# Fitting a minibinder to GemA

We start with a helical minibinder of 91 residues, set against the regulatory protein GemA from Alphaproteobacteria. Nothing here is measured: every structure and binding effect is a computational prediction.

The target: MAHTAAWHKANRAIRAACKERHIDEDQRKLIMEDVTGKTSSRDCTAQELESVLDSINGQTQQRHDFKPATKAYVRLIWALWNDLDSRGGVKFDDTRQGLVFFVNKFRSKDKQLADPRQLDWLTYKEATPIIEAIKNMIERLKKGKP

The starting binder: SREEIARRNLRILAEILRPYERAGADGIEEVFRRGYDRISDLLNSGPFSERDYEQIRDRFLAVYPAYVKRRPEAFRRAAREGIALLERLAR

Folding the sequences together gives this model.
């Protein structure tokens, strides 16, 4: 029922940040629901409100530098690329960025990926020709062909 | 409902882009990096149709070249166009 001083400080900071960034109440509720699963600040802890404030200020709560790929066909692309690399088939110093460059050969100029994390944004249809191309490159190396 | 969840997430994506629309040359890198993981998580959560997913995803991809080339007006324009798409899909 009663809220702590920390809660009140965080709630005031949220209101100030929303005013500064021209975020209206409906937008704030959407952000709050995304971050906490709750639509009312009254149901949030002070810590949850601080997370909402970080989100409003354009900062993420997550400090994790790595997330594994979540889609099976993207995981397959990485596995095949790593297999190709182990056989000497990847000629880039940065193997991960090399895959992005390779994938971009299949994409139009206005839809280029910039970052290995964006491999998770491929659809299944887009991934299929990439998978087959890497498989073919591996098979050529197994047979000793250039 | 799935439609209501999708509409909610479209609105959140638009809110992530609003700071992008207002970013100056000195702030582009920070606002872009701060929003990236949230954009990725929302795209994967949906529930968007494959067609809507591709449209939304491709609009976010259009922001990145302007960011890399440090073209603030193009960055803000791409963000504005993305917001317009997201708001249209959320209706």
């Amino acid at each position: 029922m009663a809220h702590t001083a920390a809660w009140h400080k965080a709630n005031r900071a949220i209101r100030a940040a929303c005013k500064e960034r021209h975020i209206d109440e409906d937008q704030r509720k959407l952000i709050m629901e995304d971050v906490t699963g709750k639509t009312s600040s009254r149901d949030c802890t002070a810590q949850e409100l601080e997370s909402v404030l970080d989100s409003i200020n354009g900062q993420t709560q997550q400090r994790h530098d790595f997330k594994p790929a979540t889609k099976a066909y993207v995981r397959l692309i990485w596995a095949l690329w790593n297999d190709l690399d182990s056989r000497g088939g990847v000629k880039f110093d940065d193997t991960r960025q090399g895959l992005v460059f390779f994938v971009n050969k299949f994409r139009s100029k206005d839809k280029q990926l910039a970052d290995p994390r964006q491999l998770d944004w491929l659809t299944y249809k887009e991934a299929t020709p990439i998978i087959e191309a890497i498989k073919n490159m591996i098979e050529r190396l197994k047979k000793g062909k250039p | 409902s799935r439609e209501e969840i999708a509409r909610r997430n479209l609105r959140i994506l638009a809110e992530i882009l609003r700071p992008y629309e207002r970013a100056g040359a000195d702030g582009i890198e920070e606002v872009f990096r701060r929003g990236y993981d949230r954009i990725s998580d929302l795209l994967n959560s949906g529930p968007f149709s494959e067609r809507d997913y591709e449209q939304i995803r491709d609009r976010f991809l259009a922001v990145y070249p302007a960011y890399v080339k440090r073209r603030p007006e193009a960055f803000r324009r791409a963000a504005r166009e993305g917001i317009a798409l997201l708001e249209r899909l959320a209706r």

The binder sits with its second and third helices against GemA. Its Tyr36, Ile39, Leu43, Tyr53, Arg57, Phe60 and Leu61 gather around the target's Trp121. Nearby, binder Asp41, Arg57 and Asp58 form salt bridges with target Lys67, Glu126 and Lys111, respectively. Each trial changes the best design so far and is judged against it.

## Trial 1: Glu54Ala

Following Glu54Ala, the target is predicted to be bound less well. The binder's Glu54, on helix 3, lies near the target's Glu126, so removing its charge might seem helpful. Yet the alanine variant has no reliable pose, and the contacts do not tell us why. We keep glutamate.

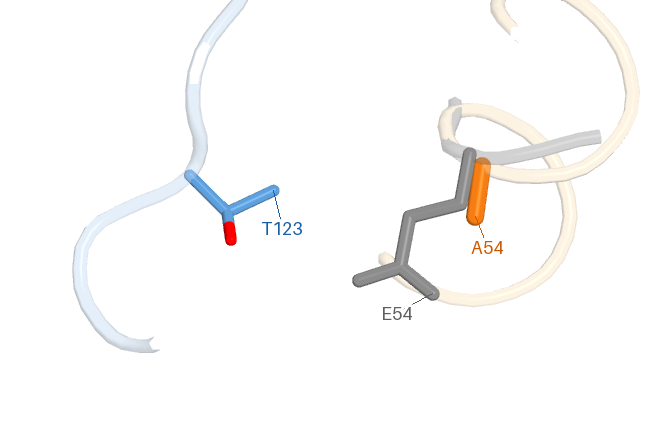
Glu54Ala beside target Thr123, with the old side chain gray, the new one orange and the target blue. The close-ups each come from a single predicted structure, whose polar contacts are dashed; a bond that most other predictions lack is treated as absent in the text.

## Trial 2: Glu54Asp/Leu61Gln

Glu54Asp/Leu61Gln yields a binder expected to grip less firmly. Aspartate shortens the acid, while glutamine puts a polar group where leucine rests on the target's Leu113 and Trp121. Weakening that hydrophobic contact is a plausible cost, but the pose is uncertain and we cannot separate the changes.

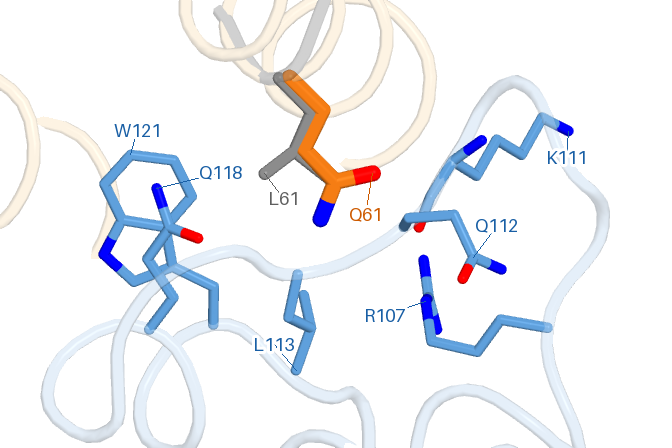
Leu61Gln on the earlier pose, near target Leu113, Gln118 and Trp121.

## Trial 3: Tyr64Leu

Tyr64Leu is computed to be unfavorable for binding. The helix 3 tyrosine lies against the target's Ala114, and with leucine no dependable pose emerges. Perhaps this spot needs the reach and flat face of a ring.

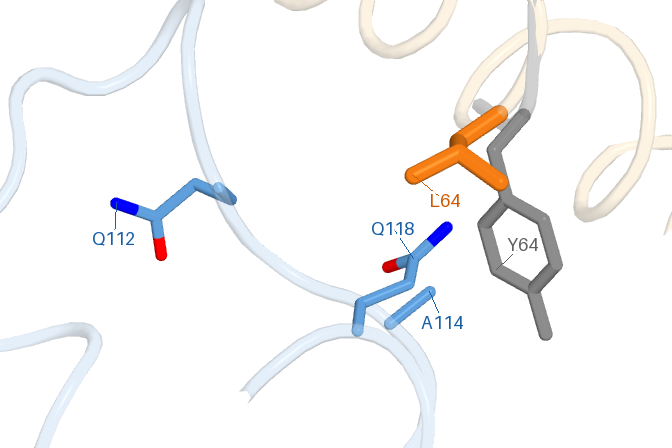
Tyr64Leu on the earlier pose, near target Gln112, Ala114 and Gln118.

## Trial 4: Asn44Gln/Tyr67Ala

The thing to know about Asn44Gln/Tyr67Ala is that it strengthens the predicted interaction. On helix 2, Asn44 only grazes the target; the longer glutamine hydrogen-bonds to the backbone of target Asp120. Binder position 67 makes no lasting contact either way.

As the pose shifts, binder Leu61 meets target Lys111, and binder Tyr53 loses its hydrogen bond to target Lys71. The extra reach is an appealing explanation, but neither change is tested alone. We carry both forward.

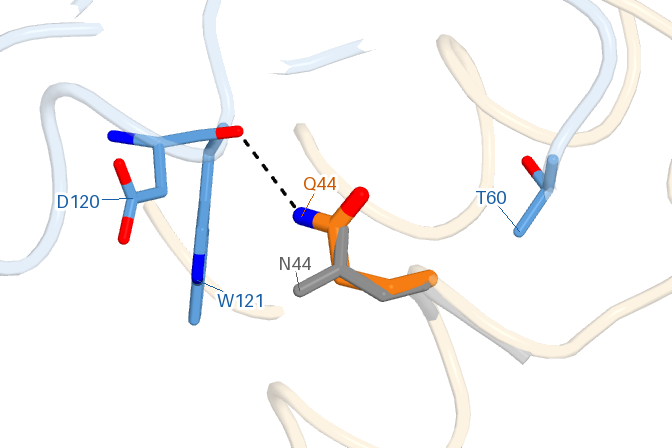
Asn44Gln in the new pose, near target Asp120 and Trp121.

## Trial 5: Leu43Gln

Against the target, the Leu43Gln form is predicted to perform on a par with the best design so far. This helix 2 position trades packing on target Trp121 for hydrogen bonds to target Lys71, Tyr73 and the Leu122 backbone, and the binder repositions. The polar gains may simply offset the lost packing. Leucine stays.

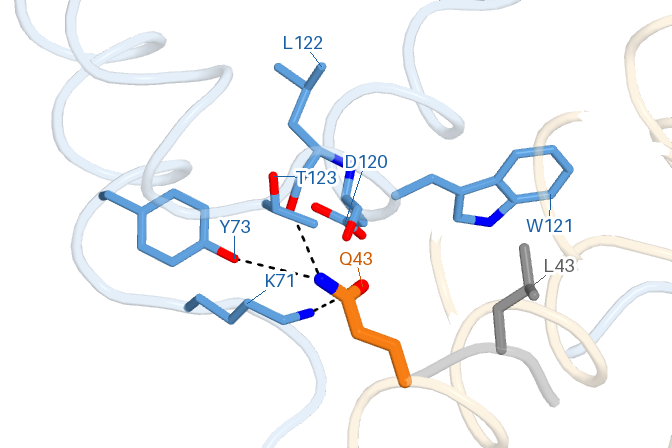
Leu43Gln in the new pose, near target Lys71, Tyr73, Trp121 and Leu122.

## Trial 6: Arg57Lys

The Arg57Lys substitution reduces predicted affinity. Lysine preserves the salt bridge to target Glu126 and the packing on Trp121, but loses the hydrogen bond to that tryptophan's backbone. The pose also shifts, bringing binder Asp58 near the like-charged Glu126. Arginine's broad guanidinium group apparently offers more than charge, so we keep it.

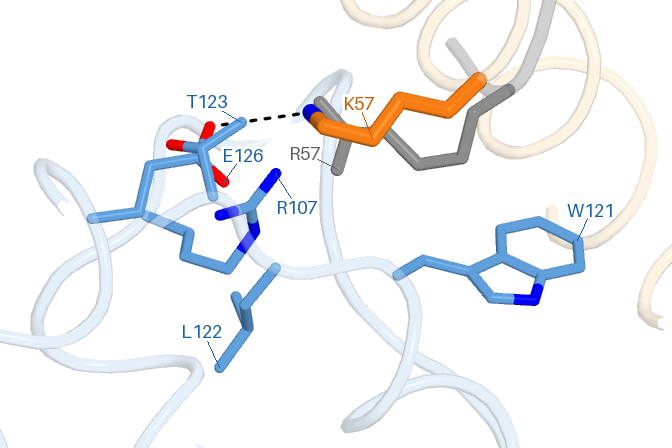
Arg57Lys among target Arg107, Trp121 and Glu126.

## Trial 7: Gln55Arg

Following Gln55Arg, the target is expected to be bound better. Neither side chain at this helix 3 position keeps a contact with GemA. The pose moves, but the contacts leave the gain unexplained. Arg55 joins the best design so far.

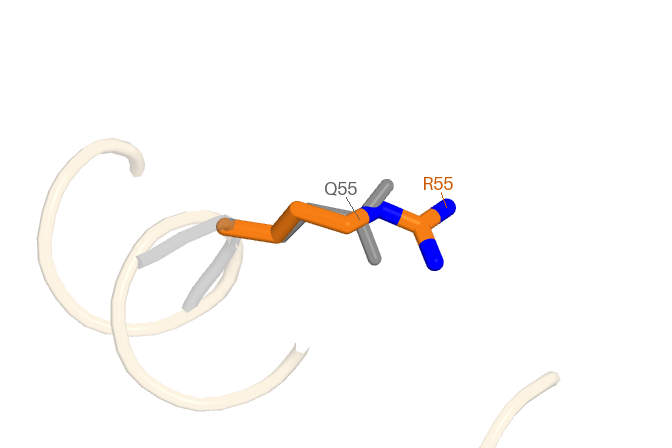
Gln55Arg in the new pose, with no target residue close enough to draw.

## Trial 8: Gln44Glu/Asp58Gly

Gln44Glu/Asp58Gly yields a binder predicted to grip far less firmly. At this point, binder Gln44 hydrogen-bonds to target Lys71 and the Asp120 backbone, while binder Asp58 pairs with target Arg107 and Lys111. Glutamate lacks the amide's hydrogen-bond donor; glycine removes a charge and tends to loosen helices. Either could account for the loss, and no convincing pose remains.

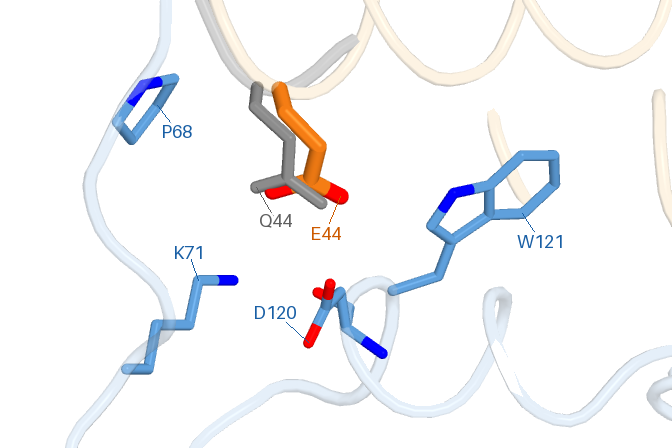
Gln44Glu on the earlier pose, near target Lys71, Asp120 and Trp121.

## Trial 9: Tyr36Leu/Tyr53Phe

Tyr36Leu/Tyr53Phe is strongly unfavorable for modelled binding. Both binder tyrosines press on target Trp121 and hydrogen-bond to target backbone: Tyr36 at Arg117 and Gln118, Tyr53 at Trp121 itself. The replacements lack hydroxyls, which may be the problem, though leucine also gives up a ring. The variant cannot be placed with confidence.

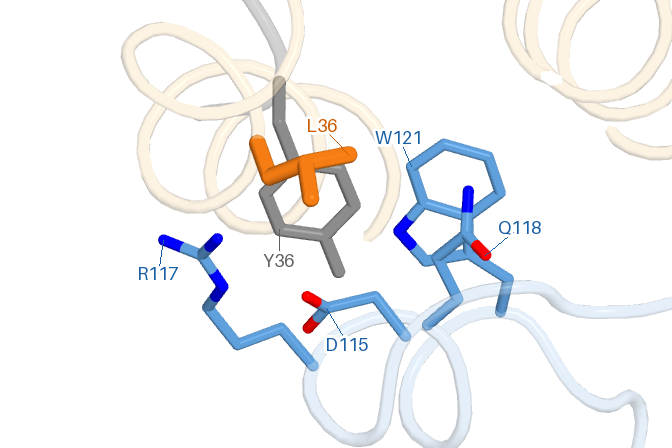
Tyr36Leu near target Arg117, Gln118 and Trp121.

## Trial 10: Pro65Val

The thing to know about Pro65Val is that it greatly strengthens the predicted interaction. The proline holds no contact with GemA, whereas valine settles against target Gln112. Valine also supplies the backbone NH that proline lacks, which may let helix 3 seat differently.

In the shifted pose, binder Tyr64 moves from target Ala114 to Trp121, and binder Leu61 from target Lys111 to Gln118. Binder Glu54 gains a salt bridge with target Lys125, while binder Asp37 loses one with target Arg117. We carry Val65 forward.

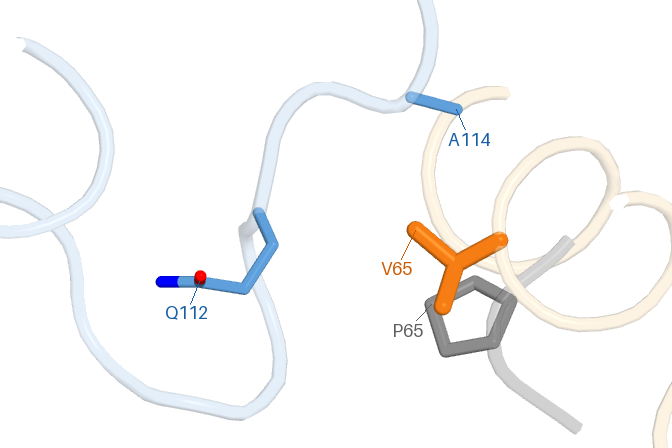
Pro65Val beside target Gln112 and Ala114.

## Trial 11: Arg57Tyr/Tyr64Met

Against the target, the Arg57Tyr/Tyr64Met form is predicted to perform far worse. Tyrosine cannot reproduce arginine's salt bridge with target Glu126, and methionine replaces a ring now resting on target Trp121. The loss fits the earlier single changes at both positions, but we have no trustworthy pose and cannot divide the blame.

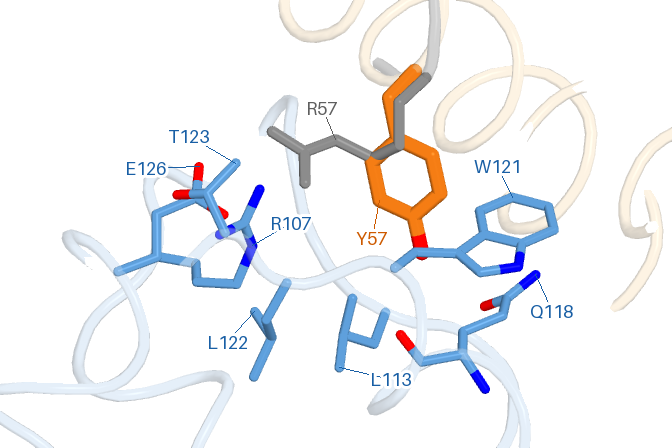
Arg57Tyr on the earlier pose, near target Arg107, Trp121 and Glu126.

## Trial 12: Glu50Phe/Asp58Gln

The Glu50Phe/Asp58Gln substitutions sharply reduce expected affinity and leave the pose unresolved. Binder Glu50 only brushes target Thr123 and Lys125, while binder Asp58 forms salt bridges with target Arg107 and Lys111. Losing acids beside those positive residues may be costly, though the bulky phenylalanine could also contribute.

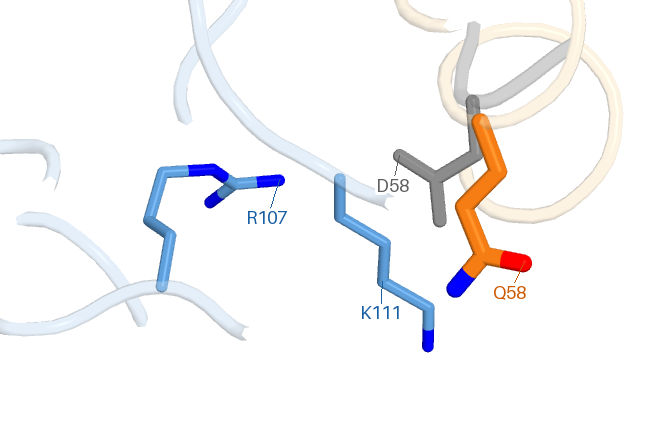
Asp58Gln on the earlier pose, facing target Arg107 and Lys111.

## Trial 13: Leu61Tyr

Following Leu61Tyr, the target is predicted to be bound less well. Tyrosine retains leucine's contacts with target Leu113, Gln118 and Trp121, adding packing on Lys111 and a hydrogen bond to the Gln118 backbone. Those additions do not explain a loss; perhaps a compact, nonpolar side chain simply fits better. Leucine stays.

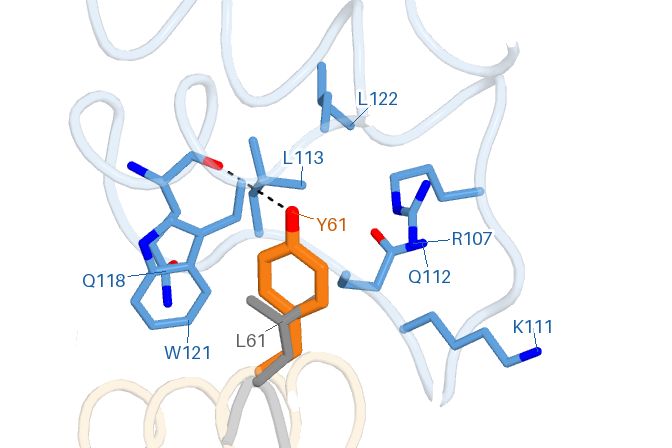
Leu61Tyr among target Lys111, Leu113, Gln118 and Trp121.

## Trial 14: Asp37Ser

Asp37Ser yields a binder expected to grip about as firmly. This helix 2 aspartate now only skims target Lys67 and Arg117, and serine makes no lasting contact, so there seems little to lose. Elsewhere, binder Gln44 meets target Lys67 and binder Tyr53 stops packing on target Trp121. We retain Asp37.

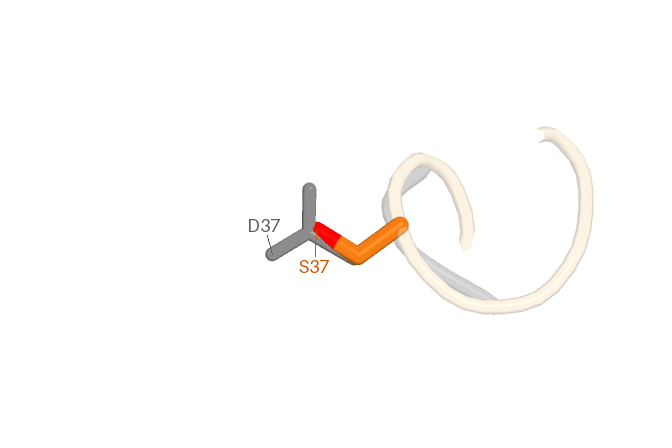
Asp37Ser in the new pose, with no target residue near enough to show.

## Trial 15: Val68Glu

Val68Glu is strongly unfavorable for predicted binding. Both side chains make only glancing contact with target Ala114, but the pose shifts. Binder Tyr53 loses its packing on target Trp121, and binder Glu54 and Asp58 lose salt bridges to target Lys125 and Arg107. A charge at this edge may unsettle the wider interface, so valine stays.

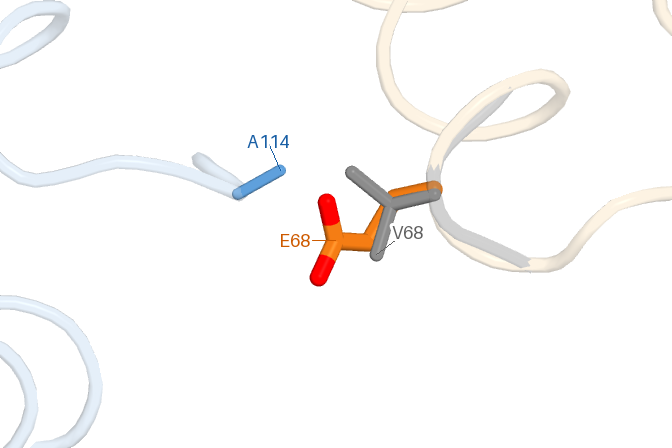
Val68Glu in the new pose, beside target Ala114.

## Trial 16: Tyr53Lys/Arg57Leu

The thing to know about Tyr53Lys/Arg57Leu is that it greatly weakens the modelled interaction. Both original residues lie against target Trp121 and hydrogen-bond to its backbone. Lysine gives up the ring, and leucine can form neither that bond nor the salt bridge to target Glu126. Either may matter, and no credible pose is found.

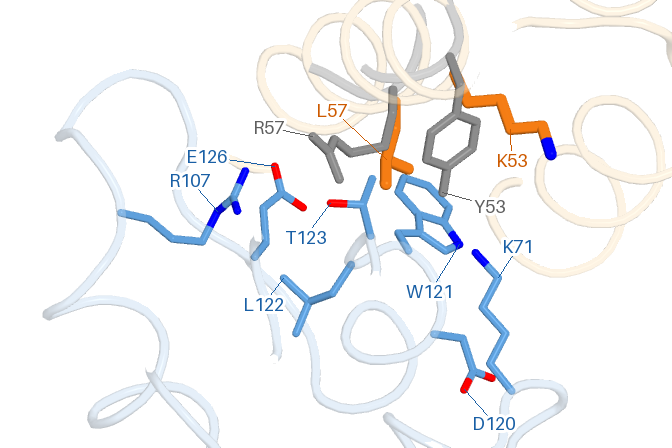
Tyr53Lys/Arg57Leu on the earlier pose, near target Trp121, Thr123 and Glu126.

## Trial 17: Phe32Val/Val65Leu

Against the target, the Phe32Val/Val65Leu form is computed to perform about as well as the best design so far. On helix 2, valine gives up phenylalanine's faint contacts with target Ala114, Asp115 and Arg117. Binder Leu65 still meets target Gln112 and also reaches Asp110. Both positions may be tolerant, or the effects may cancel. We keep neither change.

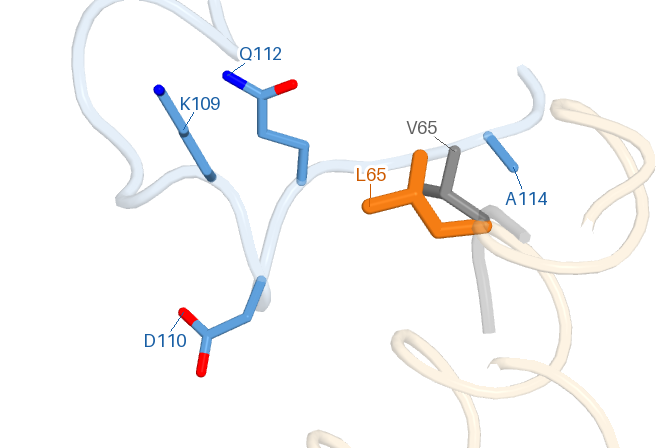
Val65Leu near target Asp110, Gln112 and Ala114.

## The resulting design

The overall best comes from trial 10 and carries Asn44Gln/Gln55Arg/Pro65Val/Tyr67Ala. It has a confidently modelled interface and is predicted to bind far better than the starting design.

Its sequence: SREEIARRNLRILAEILRPYERAGADGIEEVFRRGYDRISDLLQSGPFSERDYERIRDRFLAVYVAAVKRRPEAFRRAAREGIALLERLAR

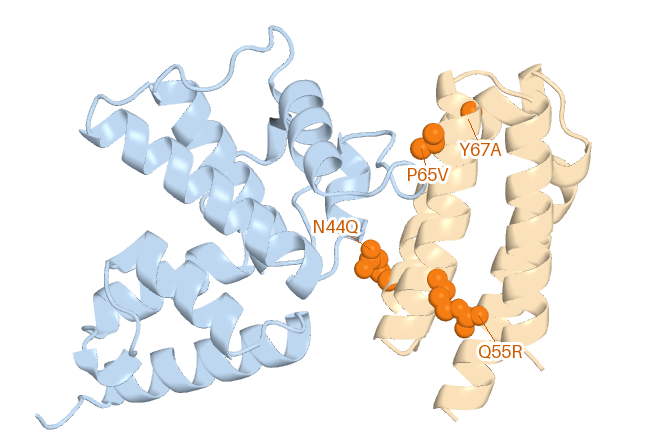
The final complex, with GemA pale blue, the binder pale orange and the changed side chains as orange spheres.

## What GemA wants from a binder

The predictions favor surrounding the target's Trp121 with aromatic and aliphatic side chains: binder Tyr36, Ile39, Leu43, Tyr53, Phe60, Leu61 and Tyr64, with glutamine tolerated at 43. They also favor hydrogen bonds to the neighboring target backbone, from binder Tyr36, Gln44, Tyr53 and Arg57.

Around that center, the favored binder has arginine at 57 for target Glu126, glutamate at 54 for target Lys125, and aspartate at 58 for target Arg107 and Lys111. Position 65 suits valine, and possibly leucine, against target Gln112. Evidence for binder positions 36, 44, 53 and 58 comes only from paired changes, and Ile39 and Phe60 are untested.

The predictions argue against proline at binder position 65, glutamate at 68, tyrosine at 61, leucine at 64, alanine at 54 and even the conservative lysine at 57.